User: The target is an IS6 family transposase from the TACK group.
Target sequence: MKIVLESRYRRCIAIDETKLKVKKTVVYVWSAVDVDSSELLVLEASYGRSCLNKLKFIKKVLKLCLNKPKIIVDRSP
Starting binder sequence: PSIEKVKKKAHKKFPNLPPNIVNRMVYVIYPIFVYLLRLAGGDDEDDDDDDGGDGEEKERRLLEEMIKMMKKLAKKIKRLLNLRKKRKKALNQ

A model of the two together, with the target as the first chain:
Amino acid sequence: MKIVLESRYRRCIAIDETKLKVKKTVVYVWSAVDVDSSELLVLEASYGRSCLNKLKFIKKVLKLCLNKPKIIVDRSP
Amino acid sequence: PSIEKVKKKAHKKFPNLPPNIVNRMVYVIYPIFVYLLRLAGGDDEDDDDDDGGDGEEKERRLLEEMIKMMKKLAKKIKRLLNLRKKRKKALNQ
Repeated sequence: MKIVLESRYRRCIAIDETKLKVKKTVVYVWSAVDVDSSELLVLEASYGRSCLNKLKFIKKVLKLCLNKPKIIVDRSP
Repeated sequence: PSIEKVKKKAHKKFPNLPPNIVNRMVYVIYPIFVYLLRLAGGDDEDDDDDDGGDGEEKERRLLEEMIKMMKKLAKKIKRLLNLRKKRKKALNQ
């Protein structure tokens, strides 16, 4: 455990997923950044991109917010 | 390779990223490689012996592969970190 971010008011959170291929296995890395503060809130990997994986990721992001932030999904390659 | 060796290389390769972000990338990527290599260790007997080398060469190639994955991840993270600049220009539409 290296960084413990404090829960606070956050206006807008940008999220993205990165597809990585490690040997024969596809891994998805999920990223969430507070757009106003440029803080990396969550960075985690999963072996799937199911609704459950996405929900778990979003719940972690929301734990760092005292409010309901605007969520934007960055459309990157 | 040890996680400390991977961290040292990553900090050298990504000097423009905040150090805590570089560490977080290593923390995500390193366990994936360890886990998947352990899973594949029993059936990674490809019949191609393209390097025939010693353990140092294999360790170096593995380290380079981890750095390659971190480069891809870093590109995406840098894009997210710069969204405030792009969003301000688009007037938040």
The structures here, and every change in binding, are computed rather than measured.
The starting binder is the first template. May I ask whether the Val28Leu + Asp46Glu + Met69Leu mutant binds the target less or more avidly than it does?

Expert: More avidly, by prediction, so this mutant becomes the template. Val28, on helix 2 of the binder, lies against the target's Val29 and Leu43; Leu28 keeps both and adds Glu44 and Ala45. Met69, on helix 3, meets the target's Leu20, and Leu69 also reaches Val22. Residue 46 is in a loop and has no steady target contact as Asp or Glu. Elsewhere, binder Glu65 gains a salt bridge with the target's Lys23, while Tyr35 loses Tyr47. The larger side chain at 28 probably covers more nonpolar surface, but the three changes are not separated.

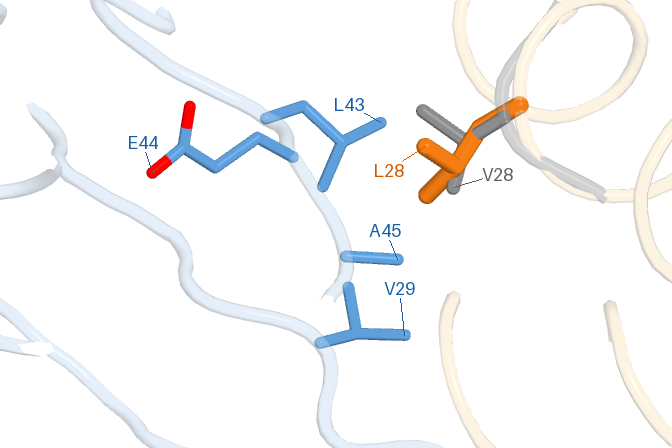
Val28Leu beside the target's Val29, Leu43, Glu44 and Ala45, with the old side chain in gray, the new one in orange and the target's residues in blue. These views use one predicted model apiece and draw its polar contacts as dashes; the discussion ignores those that don't recur across predictions.

User: State how Leu28Ala + Glu65Leu + Leu73Ala, made together on the template, alter the interaction between binder and target.

Expert: The interaction is predicted to be greatly diminished, and the template stays. Ala28 keeps the target's Leu43 and Glu44 but loses Val29 and Ala45. On helix 3, Leu65 cannot form the salt bridge that Glu65 makes with the target's Lys23. Leu73 sits firmly against the target's Thr18, Val29 and Leu43, whereas Ala73 only grazes Thr18, Leu20 and Val29. Alanine is much smaller than leucine, so lost nonpolar contact is a likely cause, though the share owed to each change is unknown.

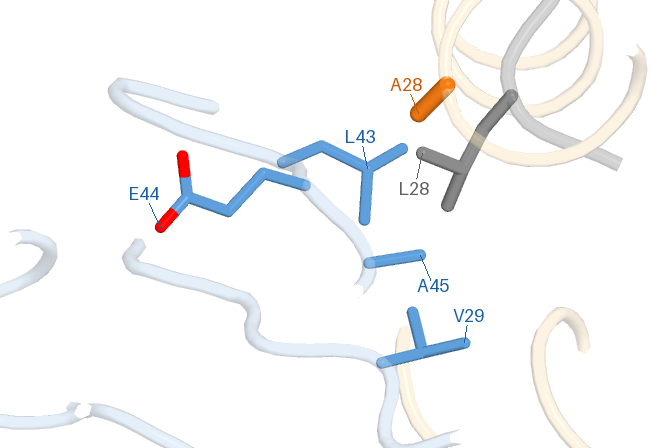
Leu28Ala, drawn with the target's Val29, Leu43, Glu44 and Ala45.

User: I need a binder at least as good as the template. Does the Leu83Gln mutant clear that bar?

Expert: Yes, it is predicted to match it, with no clear difference either way, so the template is kept. Leu83, on helix 3, makes only slight contact with the target's Ala14 and Val35. Gln83 rests on both more fully. Nearby, binder Lys76 gains a hydrogen bond to the target's Ser76, and Arg87 gains contact with Ile72. These additions do not show up as stronger predicted binding, and the contacts alone don't say why.

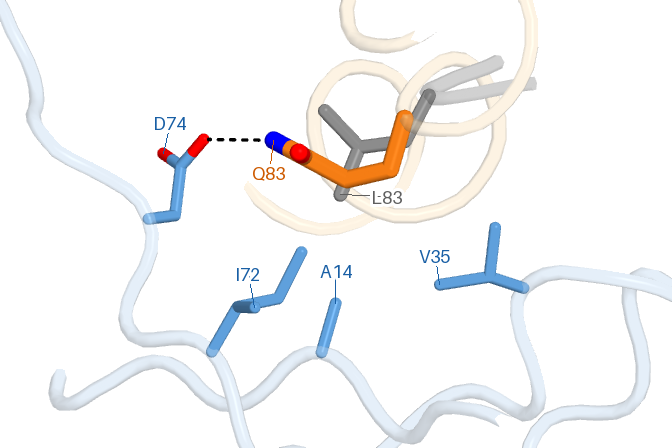
Leu83Gln, drawn with the target's Ala14, Val35, Ile72 and Asp74.

User: Does the Leu28Ser + Arg79Met mutant bind less or more avidly than the template?

Expert: Less avidly, according to the prediction, and the template is unchanged. Ser28 hydrogen-bonds to the backbone of the target's Leu43 and still touches that residue, but it gives up Val29, Glu44 and Ala45. On helix 3, Arg79 forms a salt bridge with the target's Asp74; Met79 has no steady target contact. The Glu65 salt bridge with Lys23 disappears too. An uncharged methionine cannot replace the pairing with Asp74, which may explain part of the loss, but the serine may matter as well.

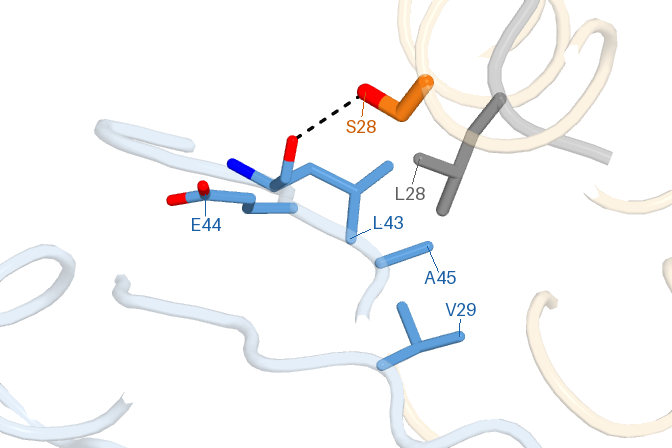
Leu28Ser, drawn with the target's Val29, Leu43, Glu44 and Ala45.

User: How does Leu80Ile, on its own, alter the interaction?

Expert: It is expected to diminish the interaction severely, and the template stays. Leu80, on helix 3, touches the target's Ala14, Ile15, Asp16, Ser31, Val33 and Asp74. Ile80 touches only Val33 and Val35, and the whole binder shifts on the target. Binder Ile21 loses Leu40, and Leu28 trades Val29 and Glu44 for Leu40. Isoleucine is as nonpolar as leucine and equal in size, so the likely problem is its different shape.

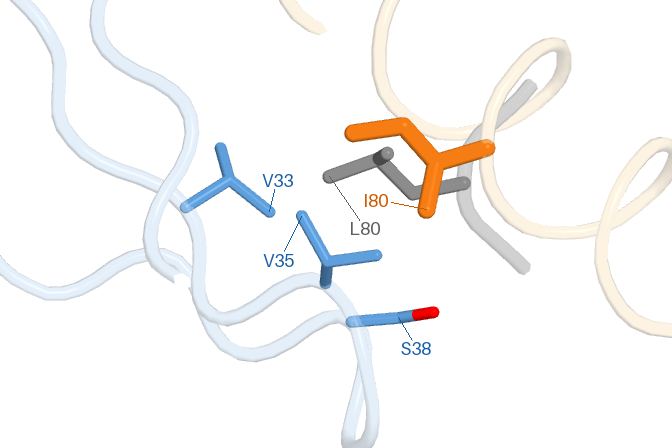
Leu80Ile, with the old binder laid onto the new pose and the target's Val33, Val35 and Ser38 drawn.

User: Is the Leu62Asn + Leu69Phe + Leu81Ala mutant at least as good as the template?

Expert: No, it is predicted to fall far short, and the template is retained. All three positions are on helix 3. Leu62 only brushes the target's Lys23, and Asn62 has no steady contact. Leu69 meets Leu20 and Val22; Phe69 meets Leu20 and Val29. Leu81 lies on Val33 and Ser38, while Ala81 makes slight contact with Ser38 alone. The binder also shifts, and Leu28 loses Val29 and Glu44. The bulkier Phe69 may be hard to fit, but the smaller Ala81 could equally be to blame.

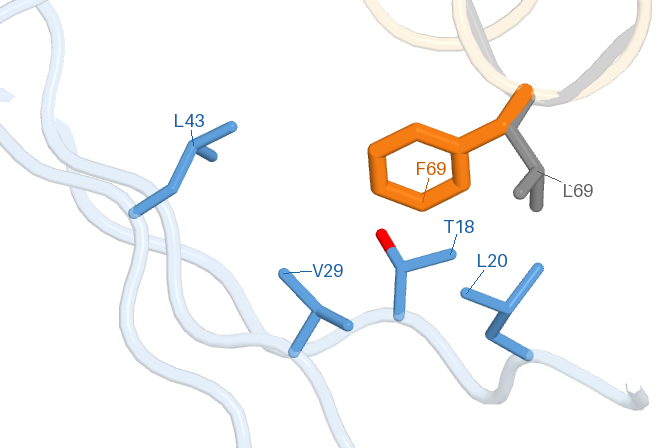
Leu69Phe, with the old binder laid onto the new pose and the target's Thr18, Leu20, Val29 and Leu43 drawn.

User: Would the Leu28Val + Leu37Ile + Lys76Arg mutant bind less or more avidly than the template?

Expert: Equally avidly, as far as the prediction can tell, so the template remains. Val28 keeps only the target's Leu43 out of leucine's four contacts. Ile37, on helix 2, still touches Lys23, as Leu37 does. On helix 3, Arg76 preserves the salt bridge that Lys76 makes with the target's Asp16, and adds a hydrogen bond to the backbone of Glu17. The Glu65 salt bridge with Lys23 is lost. Gains around Arg76 may offset losses around Val28, but the combined mutant cannot prove it.

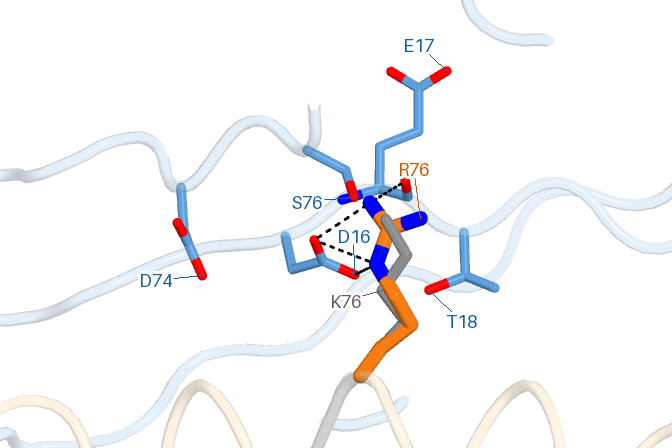
Lys76Arg, drawn with the target's Asp16, Glu17, Thr18, Asp74 and Ser76.

User: What does Tyr27Thr do to the interaction?

Expert: It is predicted to leave the interaction essentially unaltered, and the template stays. Tyr27 is on helix 2 but has no steady contact with the target, and neither does Thr27. Replacing a large aromatic side chain with a small polar one is a big chemical change, yet it probably matters little here because the position lies outside the contact surface.

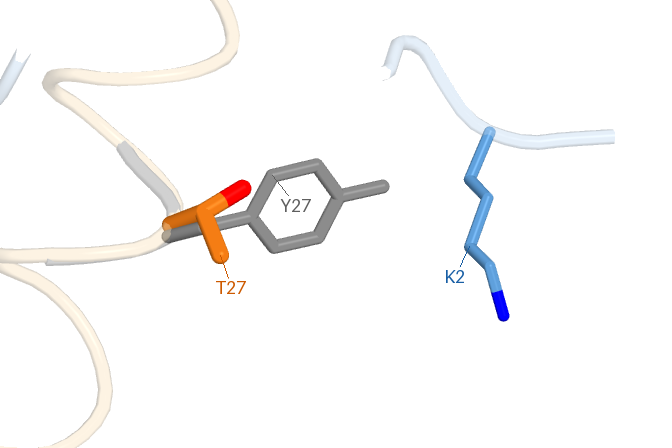
Tyr27Thr, drawn with the target's Lys2.

User: Does the Ile32Val + Leu37Pro + Lys76Trp mutant clear the bar set by the template?

Expert: No, it is predicted to fall short, and the template is kept. Val32, on helix 2, touches the target's Val22 and Val27, where Ile32 touches Val27. Pro37 loses the contact Leu37 has with Lys23. Trp76 spreads across Asp16, Glu17, Thr18, Val29, Trp30 and Ser31, but gives up the salt bridge Lys76 makes with Asp16. So broader contact does not rescue the mutant. Proline tends to disrupt helices, which may contribute, although the three changes cannot be told apart.

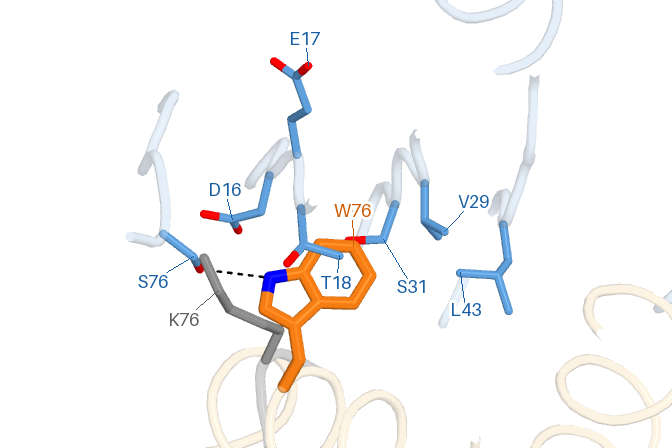
Lys76Trp, drawn with the target's Asp16, Glu17, Thr18, Val29, Ser31, Leu43 and Ser76.

User: Take Lys76Arg + Leu83Tyr on the template. Is binding less or more avid?

Expert: More avid, by prediction, and this mutant becomes the new template. Arg76 keeps the salt bridge with the target's Asp16 and adds hydrogen bonds to the backbone of Glu17 and Ser76. Leu83 barely meets Ala14 and Val35; Tyr83 sits against both and also reaches Ile72 and Asp74. Tyrosine's larger aromatic side chain plausibly covers more of this patch. Still, the two changes arrive together, so neither can claim the improvement alone.

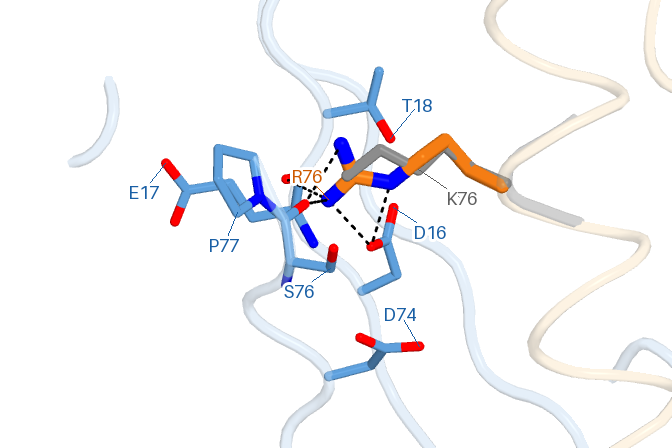
Lys76Arg, drawn with the target's Asp16, Glu17, Thr18, Asp74, Ser76 and Pro77.

User: On this new template, how do Leu36Met + Leu69Arg + Leu80Tyr alter the interaction?

Expert: They are predicted to diminish it drastically, and the template stays. Leu36, on helix 2, touches the target's Val22, Lys23, Thr25 and Tyr47; Leu69 touches Val22; Leu80 fills its place among Ala14, Ile15, Asp16, Ser31, Val33 and Asp74. With all three replaced, the prediction settles on no reliable arrangement, so the new contacts cannot be read. Putting a charged arginine where a nonpolar leucine meets Val22 is one plausible fault, but not the only one.

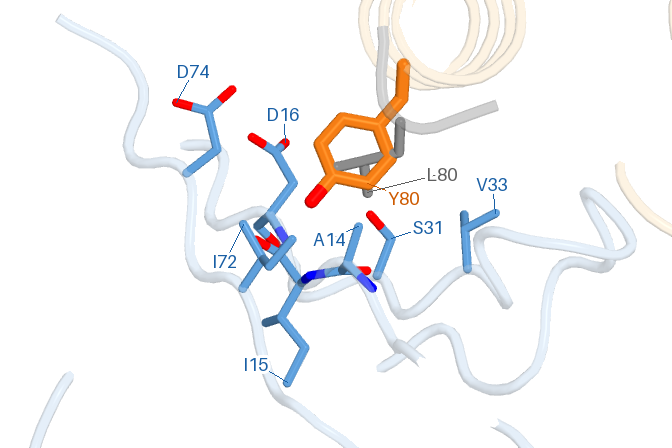
Leu80Tyr, drawn with the target's Ala14, Ile15, Asp16, Ser31, Val33, Ile72 and Asp74.

User: Is the Ile21Tyr + Leu69Phe + Arg79Gln mutant at least as good as the template?

Expert: No, the prediction puts it far below, and the template holds. Ile21, on helix 2, lies on the target's Leu40; Tyr21 instead touches Met1 and hydrogen-bonds to the backbone of Ser38. Phe69 exchanges Val22 for Thr18, Val29 and Leu43. Gln79 loses Arg79's salt bridge with Asp74 and its hydrogen bond to Ser76. The binder shifts, and Leu28 loses Val29, Glu44 and Ala45. Uncharged glutamine cannot replace the salt bridge, but the other two changes may also drive the shift.

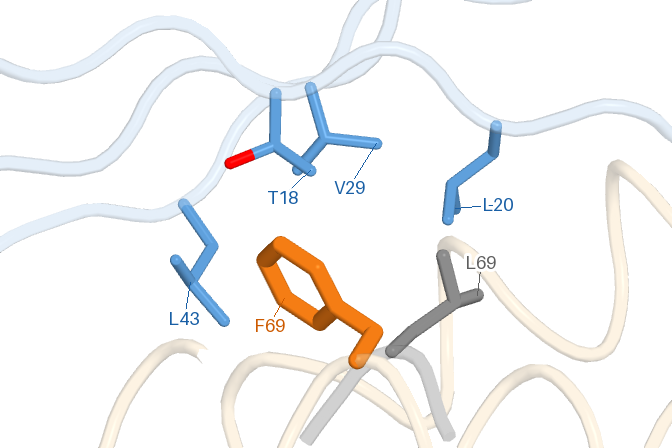
Leu69Phe, with the old binder laid onto the new pose and the target's Thr18, Leu20, Val29 and Leu43 drawn.

User: And the Lys72Tyr + Arg79Lys + Lys89Val mutant: less or more avid than the template?

Expert: Far less avid, by prediction, so the template remains. All three positions are on helix 3. Lys72 hydrogen-bonds to the backbone of the target's Lys19 and rests on Leu20. Tyr72 turns to Asp16, with a hydrogen bond, and to Thr18. Lys79 has the same charge as Arg79 yet makes no steady contact with the target. Residue 89 has none before or after. The binder adopts a different pose, so the contacts show what is lost without revealing which change is responsible.

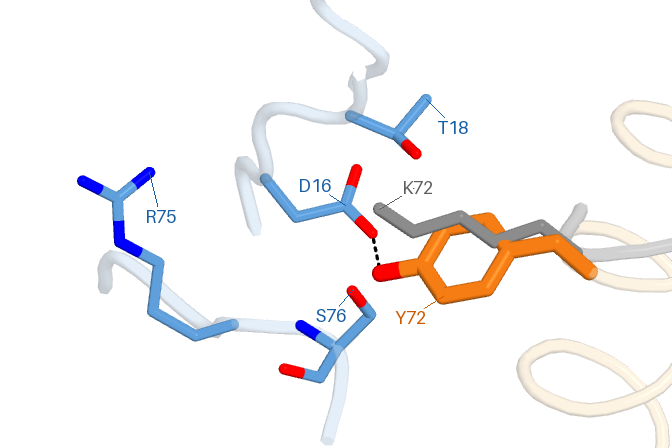
Lys72Tyr, with the old binder laid onto the new pose and the target's Asp16, Thr18, Arg75 and Ser76 drawn.

User: State the effect of Leu28Val + Tyr83Ile on the interaction.

Expert: The interaction is predicted to be diminished, and the template is unchanged. Val28 retains the target's Val29 and Leu43 but loses Glu44 and Ala45. Ile83 retains Ala14, Val35 and Asp74 but loses Ile72. Leu36 also loses Lys23 and Tyr47. Both new side chains are smaller than the ones they replace, which probably leaves the surface less well covered; how much each contributes is not resolved.

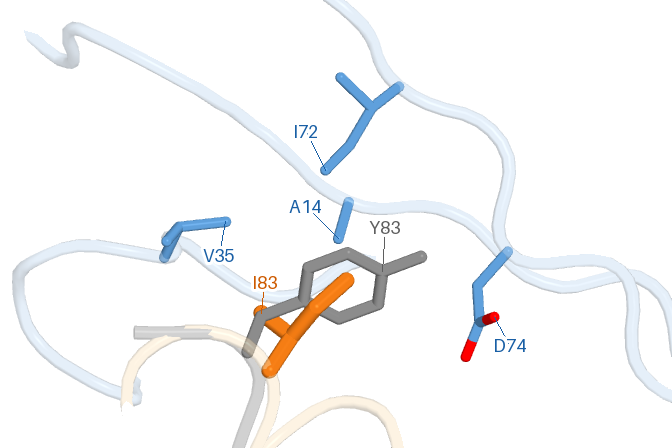
Tyr83Ile, drawn with the target's Ala14, Val35, Ile72 and Asp74.

User: Does Lys86Arg, alone, give a binder at least as good as the template?

Expert: Yes, it is predicted to surpass it, and it becomes the template. Lys86, on helix 3, has no steady contact with the target, while Arg86 forms a salt bridge with Asp74. Leu80 also gains Ala32, although Arg76 loses its hydrogen bond to the Glu17 backbone and Leu81 loses Ser38. Because this is a single change, the gain belongs to it, most likely through the new pairing of opposite charges.

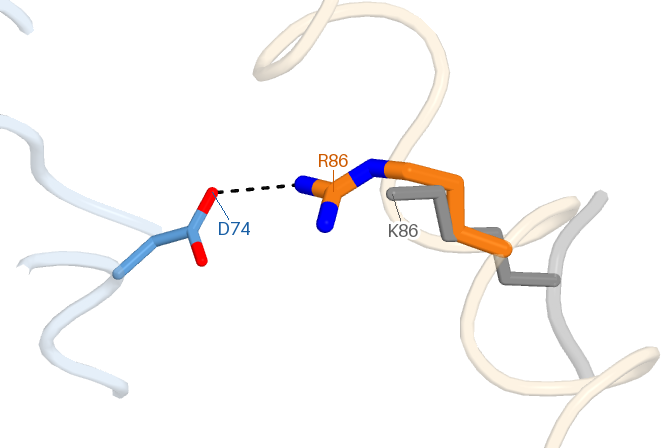
Lys86Arg, drawn with the target's Asp74.

User: With Arg86 in the template, does the Glu65Asp + Arg76His mutant bind less or more avidly?

Expert: Far less avidly, according to the prediction, and the template stays. Glu65 has a salt bridge with the target's Lys23; the shorter Asp65 barely reaches it. Arg76 pairs with Asp16 and touches Thr18, while His76 keeps only Thr18, with a hydrogen bond. Lys72 also loses its hydrogen bond to the Lys19 backbone. Histidine is mostly uncharged at neutral pH, so two weakened charge pairs may explain the drop, in proportions that remain unknown.

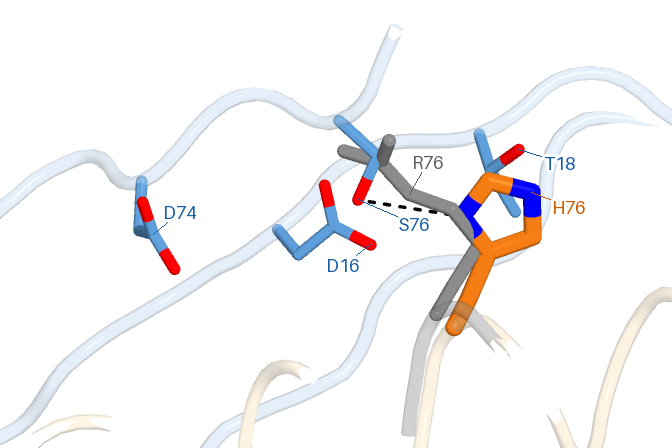
Arg76His, drawn with the target's Asp16, Thr18, Asp74 and Ser76.

User: How do Phe33Met + Leu80Met alter the interaction?

Expert: They are predicted to diminish it, and the template is kept. Met33, on helix 2, touches the target's Val22 and Lys23 just as Phe33 does. Met80 keeps Ala14, Ile15, Asp16, Val33 and Asp74 but loses Ser31 and Ala32. Leu36 loses Lys23, while Ile32 gains Val22 and Tyr35 gains Tyr47. Methionine is more flexible than leucine and may fill the space at 80 less well, though the loss of Phe33's aromatic ring could also count.

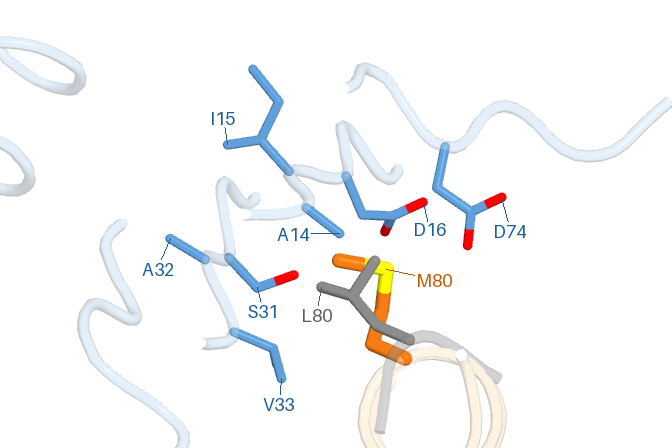
Leu80Met, drawn with the target's Ala14, Ile15, Asp16, Ser31, Ala32, Val33 and Asp74.

User: Is the Met25Ala + Arg84Met mutant as good as the template?

Expert: No, it is predicted to fall short, and the template stays. Met25, on helix 2, only skims the target's Leu43, and Ala25 has no steady contact. On helix 3, Met84 touches Ala14, Val35 and Ile72, where Arg84 touches Val35 alone. Despite that local gain, Arg24 loses its hydrogen bond to the Leu41 backbone, and Arg76 no longer rests against Asp16 and Thr18. Those losses may outweigh the new contacts, but their origin is unclear.

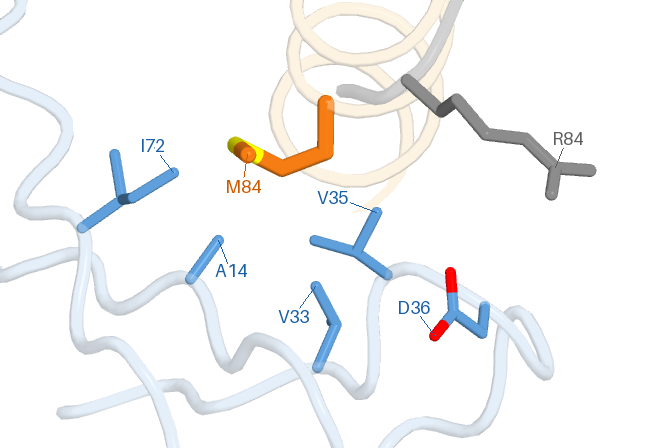
Arg84Met, drawn with the target's Ala14, Val33, Val35, Asp36 and Ile72.

User: Does the Met25Ile + Leu80His mutant bind less or more avidly than the template?

Expert: Far less avidly, by prediction, so the template is not replaced. Ile25 gains the target's Leu40. His80 touches only Val33 and Val35, losing Ala14, Ile15, Asp16, Ser31, Ala32 and Asp74. The binder shifts, Ile21 loses Leu40, and Leu28 loses Val29 and Glu44. A polar histidine is probably a poor substitute for leucine in this largely nonpolar site, although the change at 25 comes with it.

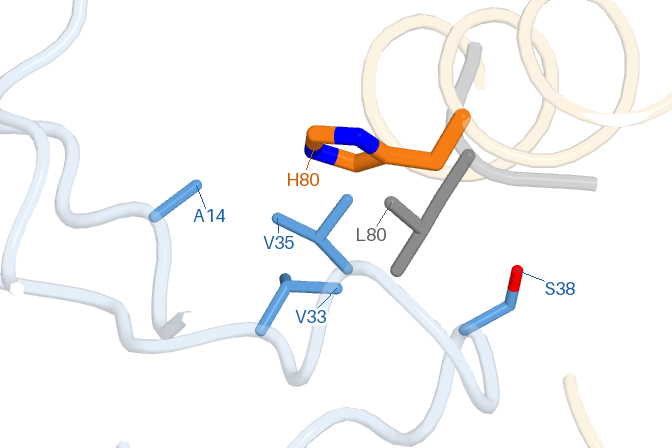
Leu80His, with the old binder laid onto the new pose and the target's Ala14, Val33, Val35 and Ser38 drawn.

User: Which design is best overall, and how does it differ from the starting one?

Expert: The best is the template carrying Val28Leu, Asp46Glu, Met69Leu, Lys76Arg, Leu83Tyr and Lys86Arg. It is predicted to bind far better than the starting binder.
Final binder sequence: PSIEKVKKKAHKKFPNLPPNIVNRMVYLIYPIFVYLLRLAGGDDEEDDDDDGGDGEEKERRLLEEMIKLMKKLAKRIKRLLNYRKRRKKALNQ

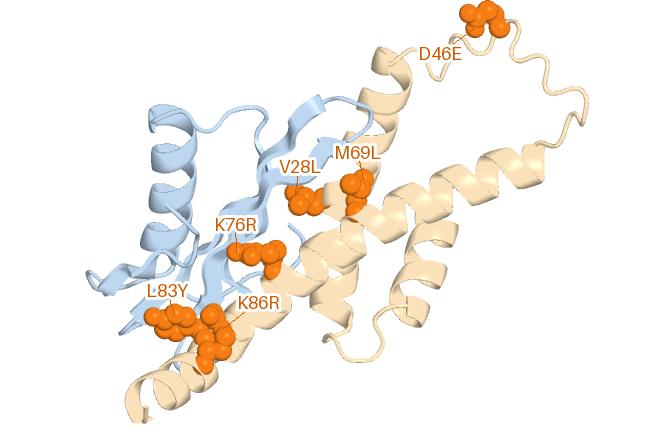
The whole final complex, with the target in pale blue, the binder in pale orange and the side chains that differ from the start as orange spheres.

User: What, then, does this target want from a binder?

Expert: The predictions favor two helices that cover the target's nonpolar strands and place charges at the edges. Leu80 is the clearest anchor: isoleucine alone is heavily penalized there, and every mutant with tyrosine, methionine or histidine also does worse. Leucine at 28 offers the widest contact. Alanine and serine there appear only in weaker mutants, while valine appears in one that matches the template and one that falls short. Leu69 and Leu73 also favor staying leucine, though their replacements are never tested alone.

At 83, a large aromatic side chain looks useful: tyrosine arrives in an improved mutant, glutamine merely equals leucine, and isoleucine accompanies a loss.

Around the edge, the target's acidic residues call for positive partners. Arg86 facing Asp74 has the firmest support, since it is tested alone. Arg79 faces Asp74 too, and every mutant that replaces it does worse. Position 76 needs a positive charge near Asp16; lysine and arginine both serve, while tryptophan and histidine come with losses. Glu65 suits the target's Lys23, and Lys72 and Arg24 reach the target's backbone.

What to avoid is shrinking or reshaping the leucines at the center, placing charge among them, putting proline in a helix, or giving up a salt bridge for mere extra contact. Tyr27, which does not touch the target, is freer to change.